# Nanobody replacements against a BrnT family toxin

The target is a BrnT family toxin from an Omnitrophica bacterium.

Target sequence: MRIKGFDWNRWNIEHIDRHSVTPQEVEEACYNQPISRKTKNGLYIVYGQTDAGRYLFIVVRYNPQGIVYVITARIMTKKEQIYYHKRR

Starting nanobody, numbered sequentially along the chain: QVQLVESGGGLVQPGRSLRLSCAASGYDVKGGYLAWYRQAPGKQRELVASIFIDDITDYADSVKGRFTISRDNGKNTVYLQMNSLKPEDTAVYYCNVNGPQYWGQGTQVTVSS

Folding the sequences together gives this model.
């Protein structure tokens, strides 16, 4: 998956704010040694770290033009961090 | 095309329980991102609970410990078990998938003496 941009709106900005995650942090994590995997229903999971080192678990819809819509973002669980370290 | 049909709403007394169901078609619940939202009169629609891969769940603070989201992959259905209901839980509850992409019609929950 190659990300060319992000589709931010009030809904998804407010949604990730519930997890104390900002759009900038999501973008950092998506470009900083990310691991992604495709799941069903047109979704991708992106695992990455912010510049400050926060481990983010990010769920996006991806379109062919490379613009992602961020559905949710949160801190990785411990199991997810283990997965991320094994794959990066 | 995705269709989501909620059921299980009703009028109940405070302290009682309800279980909401959302039957999905055209969307795979097993590998999906599914959520319950609610909207009270005069308020914005708010997230109640979500479930994703590996049954990782998330809850609004106002419902933690009282509500449980779950799914039955064989029936392609997601549930919201609502215990210890309070008047402030009164709202229309919506099933949702993939963020604001697809919504059900909603089911009314009223908690009143």
């Amino acid at each position: 998956m190659r990300i060319k941009g992000f589709d931010w709106n009030r809904w998804n900005i407010e949604h990730i704010d519930r997890h104390s995650v900002t759009p900038q942090e999501v973008e950092e994590a998506c470009y900083n040694q990310p691991i992604s995997r495709k799941t069903k229903n047109g979704l991708y999971i992106v695992y990455g770290q912010t510049d400050a080192g926060r481990y983010l678990f990010i769920v996006v819809r991806y379109n062919p033009q490379g613009i992602v819509y961020v559905i949710t973002a949160r801190i990785m669980t411990k199991k997810e961090q283990i997965y991320y370290h094994k794959r990066r | 095309q995705v269709q989501l049909v909620e059921s299980g709403g009703g009028l109940v007394q405070p302290g009682r329980s309800l279980r909401l169901s959302c039957a999905a078609s055209g969307y795979d619940v097993k590998g999906g991102y599914l959520a319950w939202y609610r909207q009270a009169p005069g308020k914005q629609r708010e997230l109640v609970a979500s479930i994703f891969i590996d049954d990782i769940t998330d809850y609004a603070d106002s419902v933690k410990g009282r509500f449980t989201i779950s799914r039955d992959n064989g029936k392609n259905t997601v549930y919201l078990q609502m215990n210890s209901l309070k008047p402030e839980d009164t709202a229309v509850y919506y099933c949702n998938v993939n963020g604001p992409q697809y919504w059900g019609q909603g089911t009314q929950v009223t908690v009143s003496s």

All structures and binding effects here are predictions and may be mistaken.

## Y27F, Y59K and P100H

Problem: The template, meaning the best design so far, is the starting nanobody. How does it respond to Y27F in CDR1, Y59K in CDR2 and P100H in CDR3?

Solution: This candidate is strongly disfavored by the calculation. F27 still rests against target N41, and position 59 only grazes target R18 either way. P100 packs against target W11 and Y69, while histidine keeps the W11 contact and hydrogen bonds to Y69. These modest changes do not explain so large a drop.

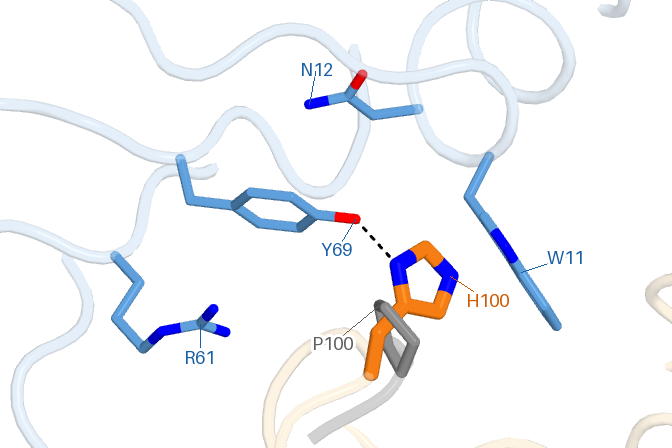
P100H near target W11, R61 and Y69, with the old side chain gray, the new one orange and target residues blue. In every panel, a dashed line is a polar contact in that particular model; the text follows the consensus of the predictions, so the two can differ.

## D54N and I56A

Problem: What happens when CDR2 takes both D54N and I56A?

Solution: The candidate falls far behind in the prediction, with no reliable binding pose. In the template, D54 has no steady partner and I56 only brushes target R74, so the contacts offer little explanation.

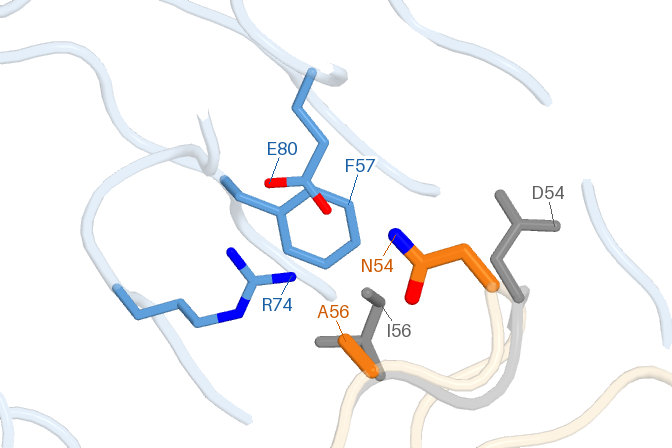
D54N and I56A overlaid on the template's pose, near target F57, R74 and E80.

## Y33D

Problem: How does Y33D, a single replacement in CDR1, fare?

Solution: It is expected to be a much weaker binder, and its placement becomes uncertain. Y33 lies against I71 and T72 on a target strand. Aspartate probably cannot cover that surface, and it brings a charge that is costly to bury beside isoleucine.

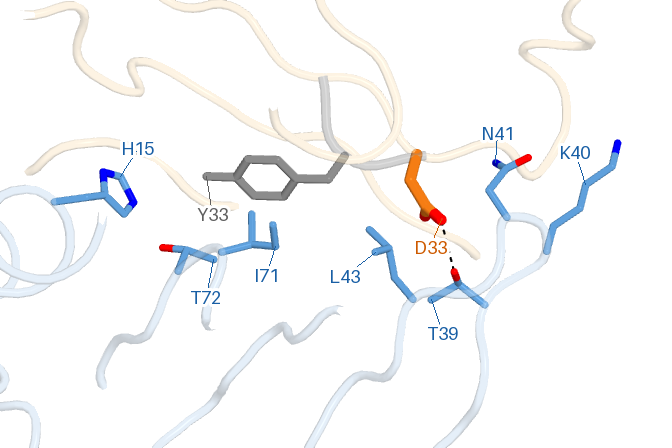
Y33D with target L43, I71 and T72.

## D28T and N98D

Problem: Suppose CDR1 loses a negative charge through D28T while CDR3 gains one through N98D. What follows?

Solution: The candidate is predicted to bind more weakly. T28 keeps the backbone hydrogen bond to target N41 but gives up D28's packing and salt bridge with target K40. D98 retains contacts with target L43 and R61 but loses N98's hydrogen bond to the N41 backbone, plausibly because aspartate lacks the amide donor.

Elsewhere, binder K30 gains a backbone bond to N41 and binder Q101 leaves R61. Either replacement could be responsible for the decline.

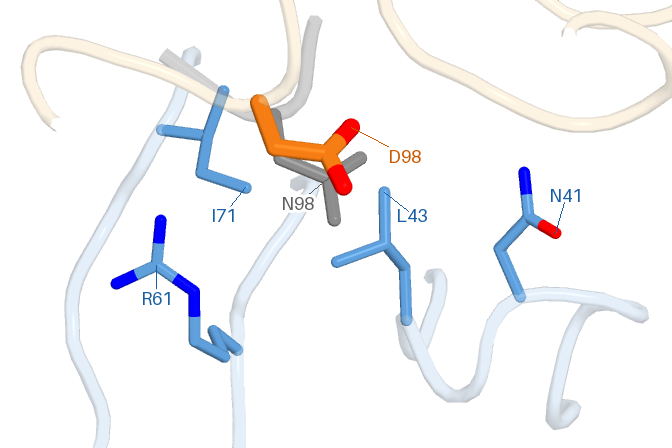
N98D among target N41, L43, R61 and I71.

## I53P and D54N

Problem: What do I53P and D54N do together in CDR2?

Solution: They come out ahead in the prediction, and this candidate becomes the template. I53 packs only on target I45, whereas proline reaches target T39, I45 and V59. N54 packs on target F57 and hydrogen bonds to target E80, an acid that would tend to repel the old aspartate.

The neighbors adjust too. Binder F52 trades I45 and V59 for target T72 and R74, binder G31 gains a backbone bond to T39, and binder D58 loses its bond to target H19. Proline may shape the loop for this fit, though the comparison cannot separate the two replacements.

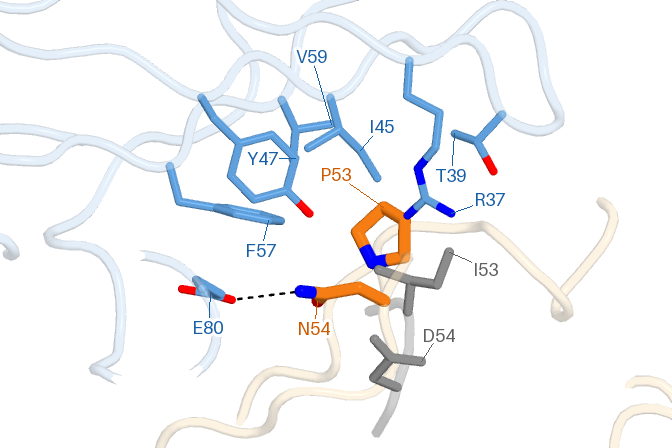
I53P and D54N with target T39, I45, F57, V59 and E80.

## F52Q and P100I

Problem: How does the template take F52Q in CDR2 along with P100I in CDR3?

Solution: The calculation heavily disfavors the pair and finds no dependable pose. F52 sits against target F57, T72 and R74, and glutamine lacks its broad aromatic face. Isoleucine removes the proline ring that meets target W11 and Y69. Either loss might be enough.

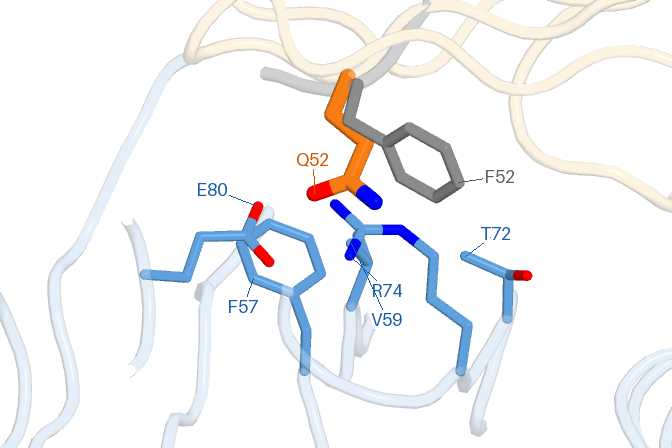
F52Q overlaid on the template's pose, beside target F57, T72 and R74.

## I56A

Problem: What does I56A do by itself, with P53 and N54 now in CDR2?

Solution: It is predicted to bind more tightly, and A56 is carried forward. Isoleucine only skims target R74, T77 and E80, and alanine still skims R74 and E80. No new contact explains the gain, though a smaller side chain may ease crowding.

This candidate differs from the earlier D54N and I56A candidate only by I53P. The same pair of replacements thus fares very differently with proline nearby.

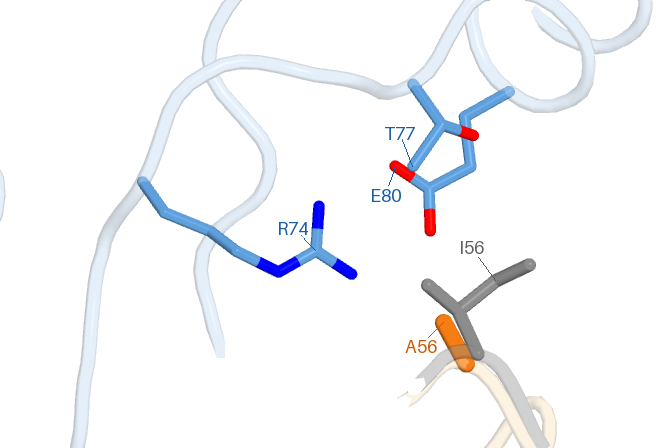
I56A near target R74, T77 and E80.

## D28L, G32V and N98S

Problem: Where does a candidate stand with D28L and G32V in CDR1 and N98S in CDR3?

Solution: It comes out far behind in the prediction, without a trustworthy pose. Leucine removes the negative charge next to target K40. Valine adds bulk where glycine lightly touches target N41 and L43, and may restrict the loop's backbone. Serine shortens a side chain that now packs on target I71. Their separate costs are unknown.

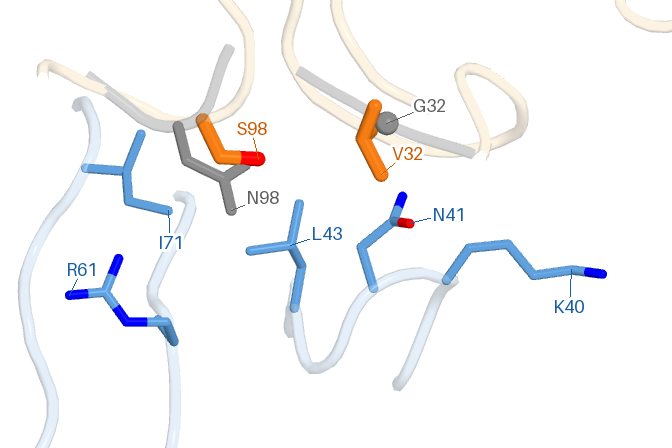
G32V and N98S overlaid on the template's pose, near target N41, L43 and I71.

## P100N

Problem: What is the effect of P100N alone in CDR3?

Solution: Much weaker binding is predicted, and the pose is unresolved. In the template, proline packs against the aromatic rings of target W11 and Y69. Asparagine is more polar and frees the backbone, so both packing and loop shape may suffer.

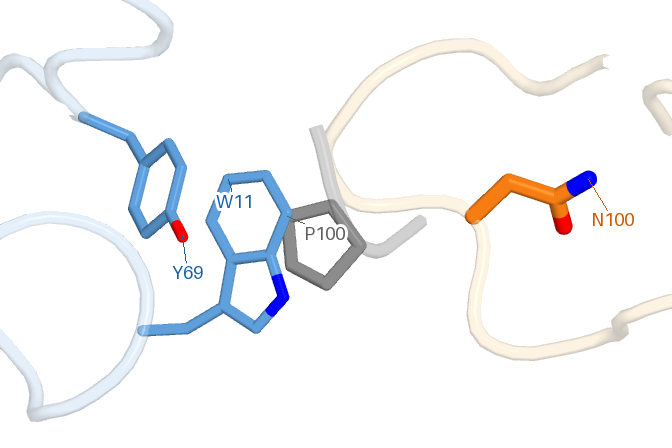
P100N overlaid on the template's pose, with target W11 and Y69.

## Y27W, Y33R and G99M

Problem: How do Y27W and Y33R in CDR1 combine with G99M in CDR3?

Solution: The result is expected to be a far weaker binder, with no convincing placement. Tryptophan enlarges the ring beside target N41, arginine puts a charge where Y33 covers target I71 and T72, and methionine adds bulk where glycine just reaches target W11 and I71. Crowding and buried charge are both plausible causes.

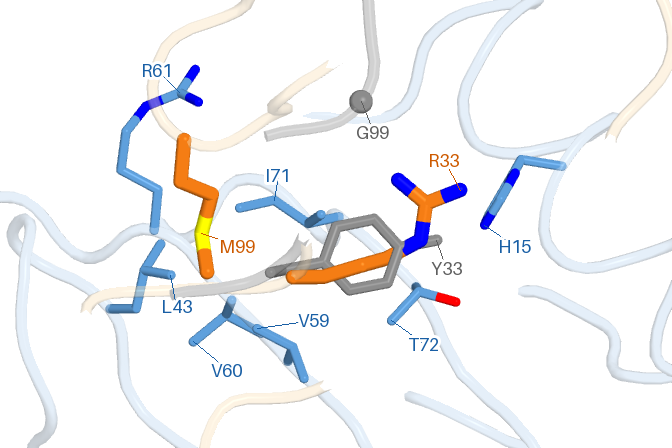
Y33R and G99M overlaid on the template's pose, near target H15, L43, I71 and T72.

## N54K and P100F

Problem: What comes of N54K in CDR2 together with P100F in CDR3?

Solution: The calculation sharply disfavors this candidate and cannot place it with confidence. Lysine might seem suited to target E80, but it may be too long to reproduce N54's hydrogen bond there and its packing on target F57. Phenylalanine offers a nonpolar ring to target W11 and Y69, but lacks proline's backbone constraint. Neither replacement is isolated here.

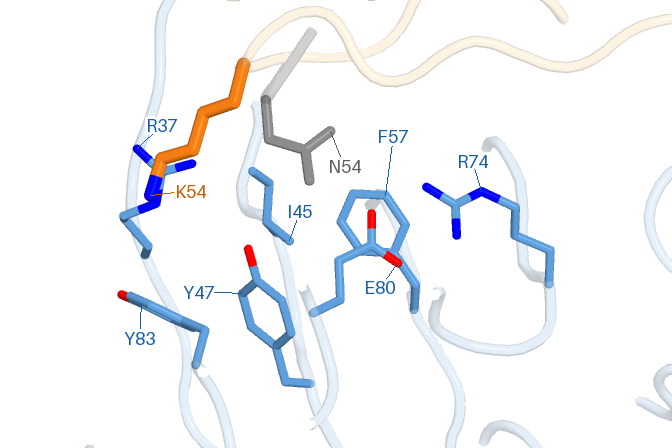
N54K overlaid on the template's pose, near target F57, R74 and E80.

## Y33L and N54D

Problem: What if CDR1 takes Y33L while N54D restores the original CDR2 aspartate?

Solution: The pair is predicted to bind much more weakly, and no clear pose emerges. Leucine is hydrophobic but may not match tyrosine's flat coverage of target I71 and T72. Aspartate puts a negative charge where N54 hydrogen bonds to target E80, which likely adds repulsion.

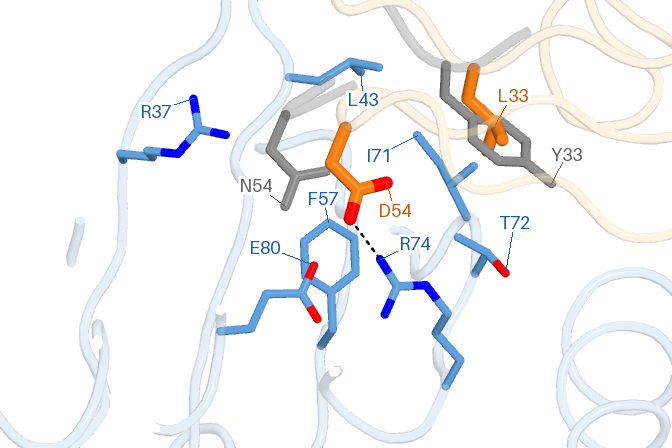
Y33L and N54D with target F57, I71, T72 and E80.

## P53G

Problem: How does P53G alone affect CDR2?

Solution: The candidate lands far behind in the prediction, and its position on the target is uncertain. Glycine has no side chain to replace proline's packing on target T39, I45 and V59. It also makes a constrained position flexible, which may unsettle the neighbors at binder positions 52 and 54.

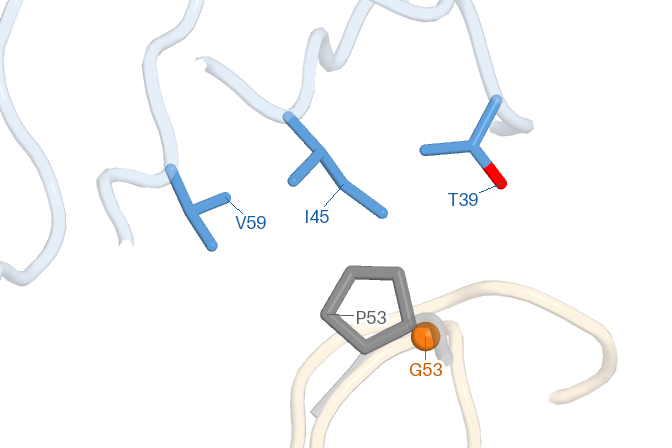
P53G overlaid on the template's pose, with target T39, I45 and V59.

## K30N, F52Y and Q101E

Problem: What is the result of one replacement in each CDR: K30N, F52Y and Q101E?

Solution: This candidate is expected to be a stronger binder and becomes the template. Y52 preserves the packing on target F57, T72 and R74 and adds a hydrogen bond to R74. Position 30 only brushes target K40 before and after, while E101 loses glutamine's bond to target R61 and has no steady partner.

Elsewhere, binder N98 gains hydrogen bonds to target H15 and the I71 backbone, framework L47 packs on target R18, and binder P100 leaves target W11. The tyrosine hydroxyl is an appealing explanation, but the credit belongs to the set.

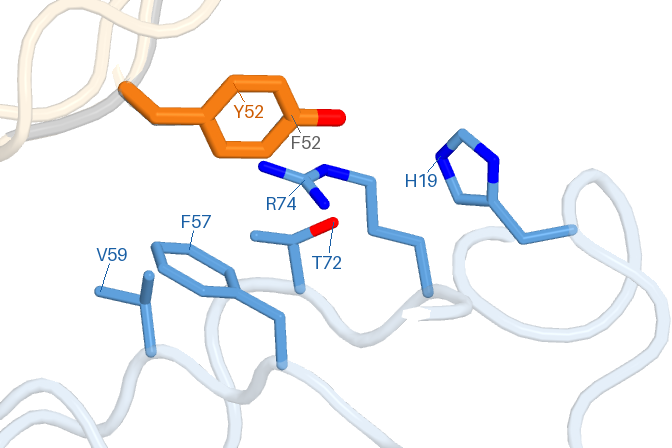
F52Y with target F57, T72 and R74.

## N96S and V97I

Problem: How do N96S and V97I fare at the base of CDR3?

Solution: They are disfavored by the calculation. Position 96 has no steady target contact either way, and I97 loses valine's faint touch on target I71. The effect appears indirect: binder N98 loses its bonds to target H15 and the I71 backbone, and binder L47 leaves target R18. A new bond from binder Y33 to H15 apparently does not compensate.

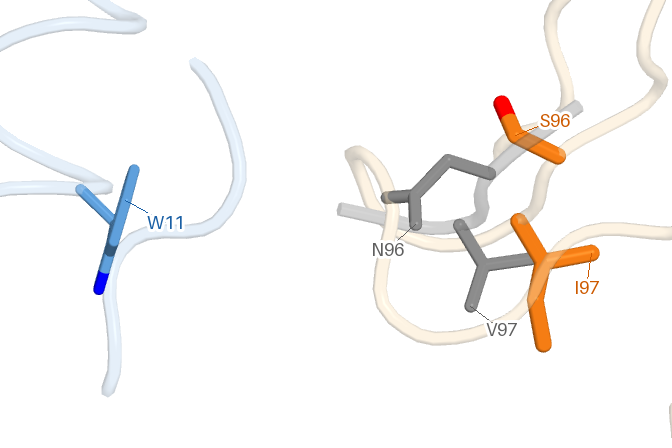
N96S and V97I with target W11.

## D28K and Y52R

Problem: What happens with two positive residues, D28K in CDR1 and Y52R in CDR2?

Solution: Far weaker binding is predicted, with no settled pose. D28 forms a salt bridge with target K40, and Y52 packs against and hydrogen bonds to target R74. Each replacement sets a positive charge beside another, so repulsion is a likely cause, along with loss of the ring against target F57 and T72.

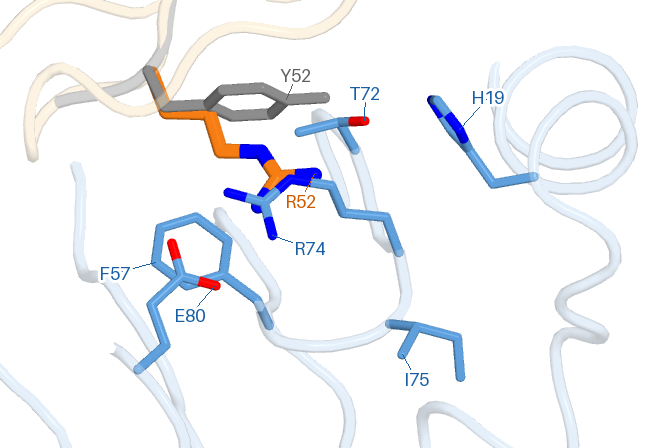
Y52R overlaid on the template's pose, near target F57, T72 and R74.

## What this target wants

The best design carries K30N, F52Y, I53P, D54N, I56A and Q101E. It comes out far ahead of the starting nanobody in the prediction, with a confidently modelled interface.

Final sequence: QVQLVESGGGLVQPGRSLRLSCAASGYDVNGGYLAWYRQAPGKQRELVASIYPNDATDYADSVKGRFTISRDNGKNTVYLQMNSLKPEDTAVYYCNVNGPEYWGQGTQVTVSS

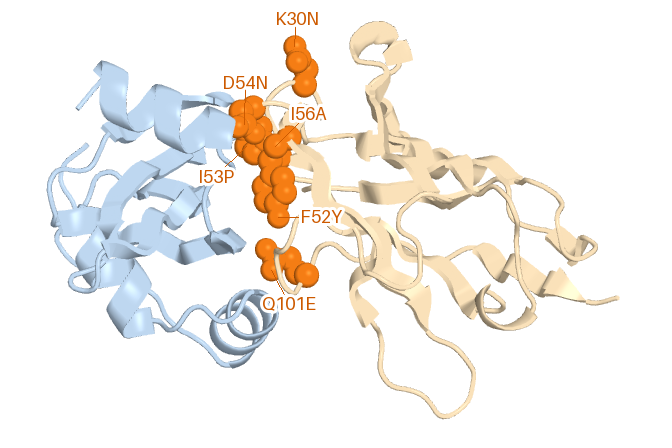
The final complex, with the target pale blue, the binder pale orange and the side chains that differ from the start as orange spheres.

In CDR2, the predictions favor an aromatic residue at 52, with tyrosine covering target F57, T72 and R74 and hydrogen bonding to R74. They favor proline at 53 against target T39, I45 and V59, a neutral amide at 54 facing target E80 and, in that setting, a small residue at 56.

In CDR1, they favor keeping the acidic D28 by target K40 and the aromatic Y33 over target I71 and T72. Binder Y27 meets target N41, and the backbone of binder G31 bonds to target T39.

In CDR3, they favor N98, whose amide can bond to target H15 and the I71 backbone. P100 is also worth keeping: every candidate that replaces it is strongly disfavored, although it ends with no steady contact and may mainly shape the loop. Framework residues Y37, L47 and W103 complete the modelled interface at target H15, R18 and W11, respectively.

The predictions argue against charge at binder position 33, glycine at 53 and changing 96 and 97 together. On evidence from combined replacements only, they also discourage added bulk at glycines 32 and 99 and like charges facing target K40, R74 or E80.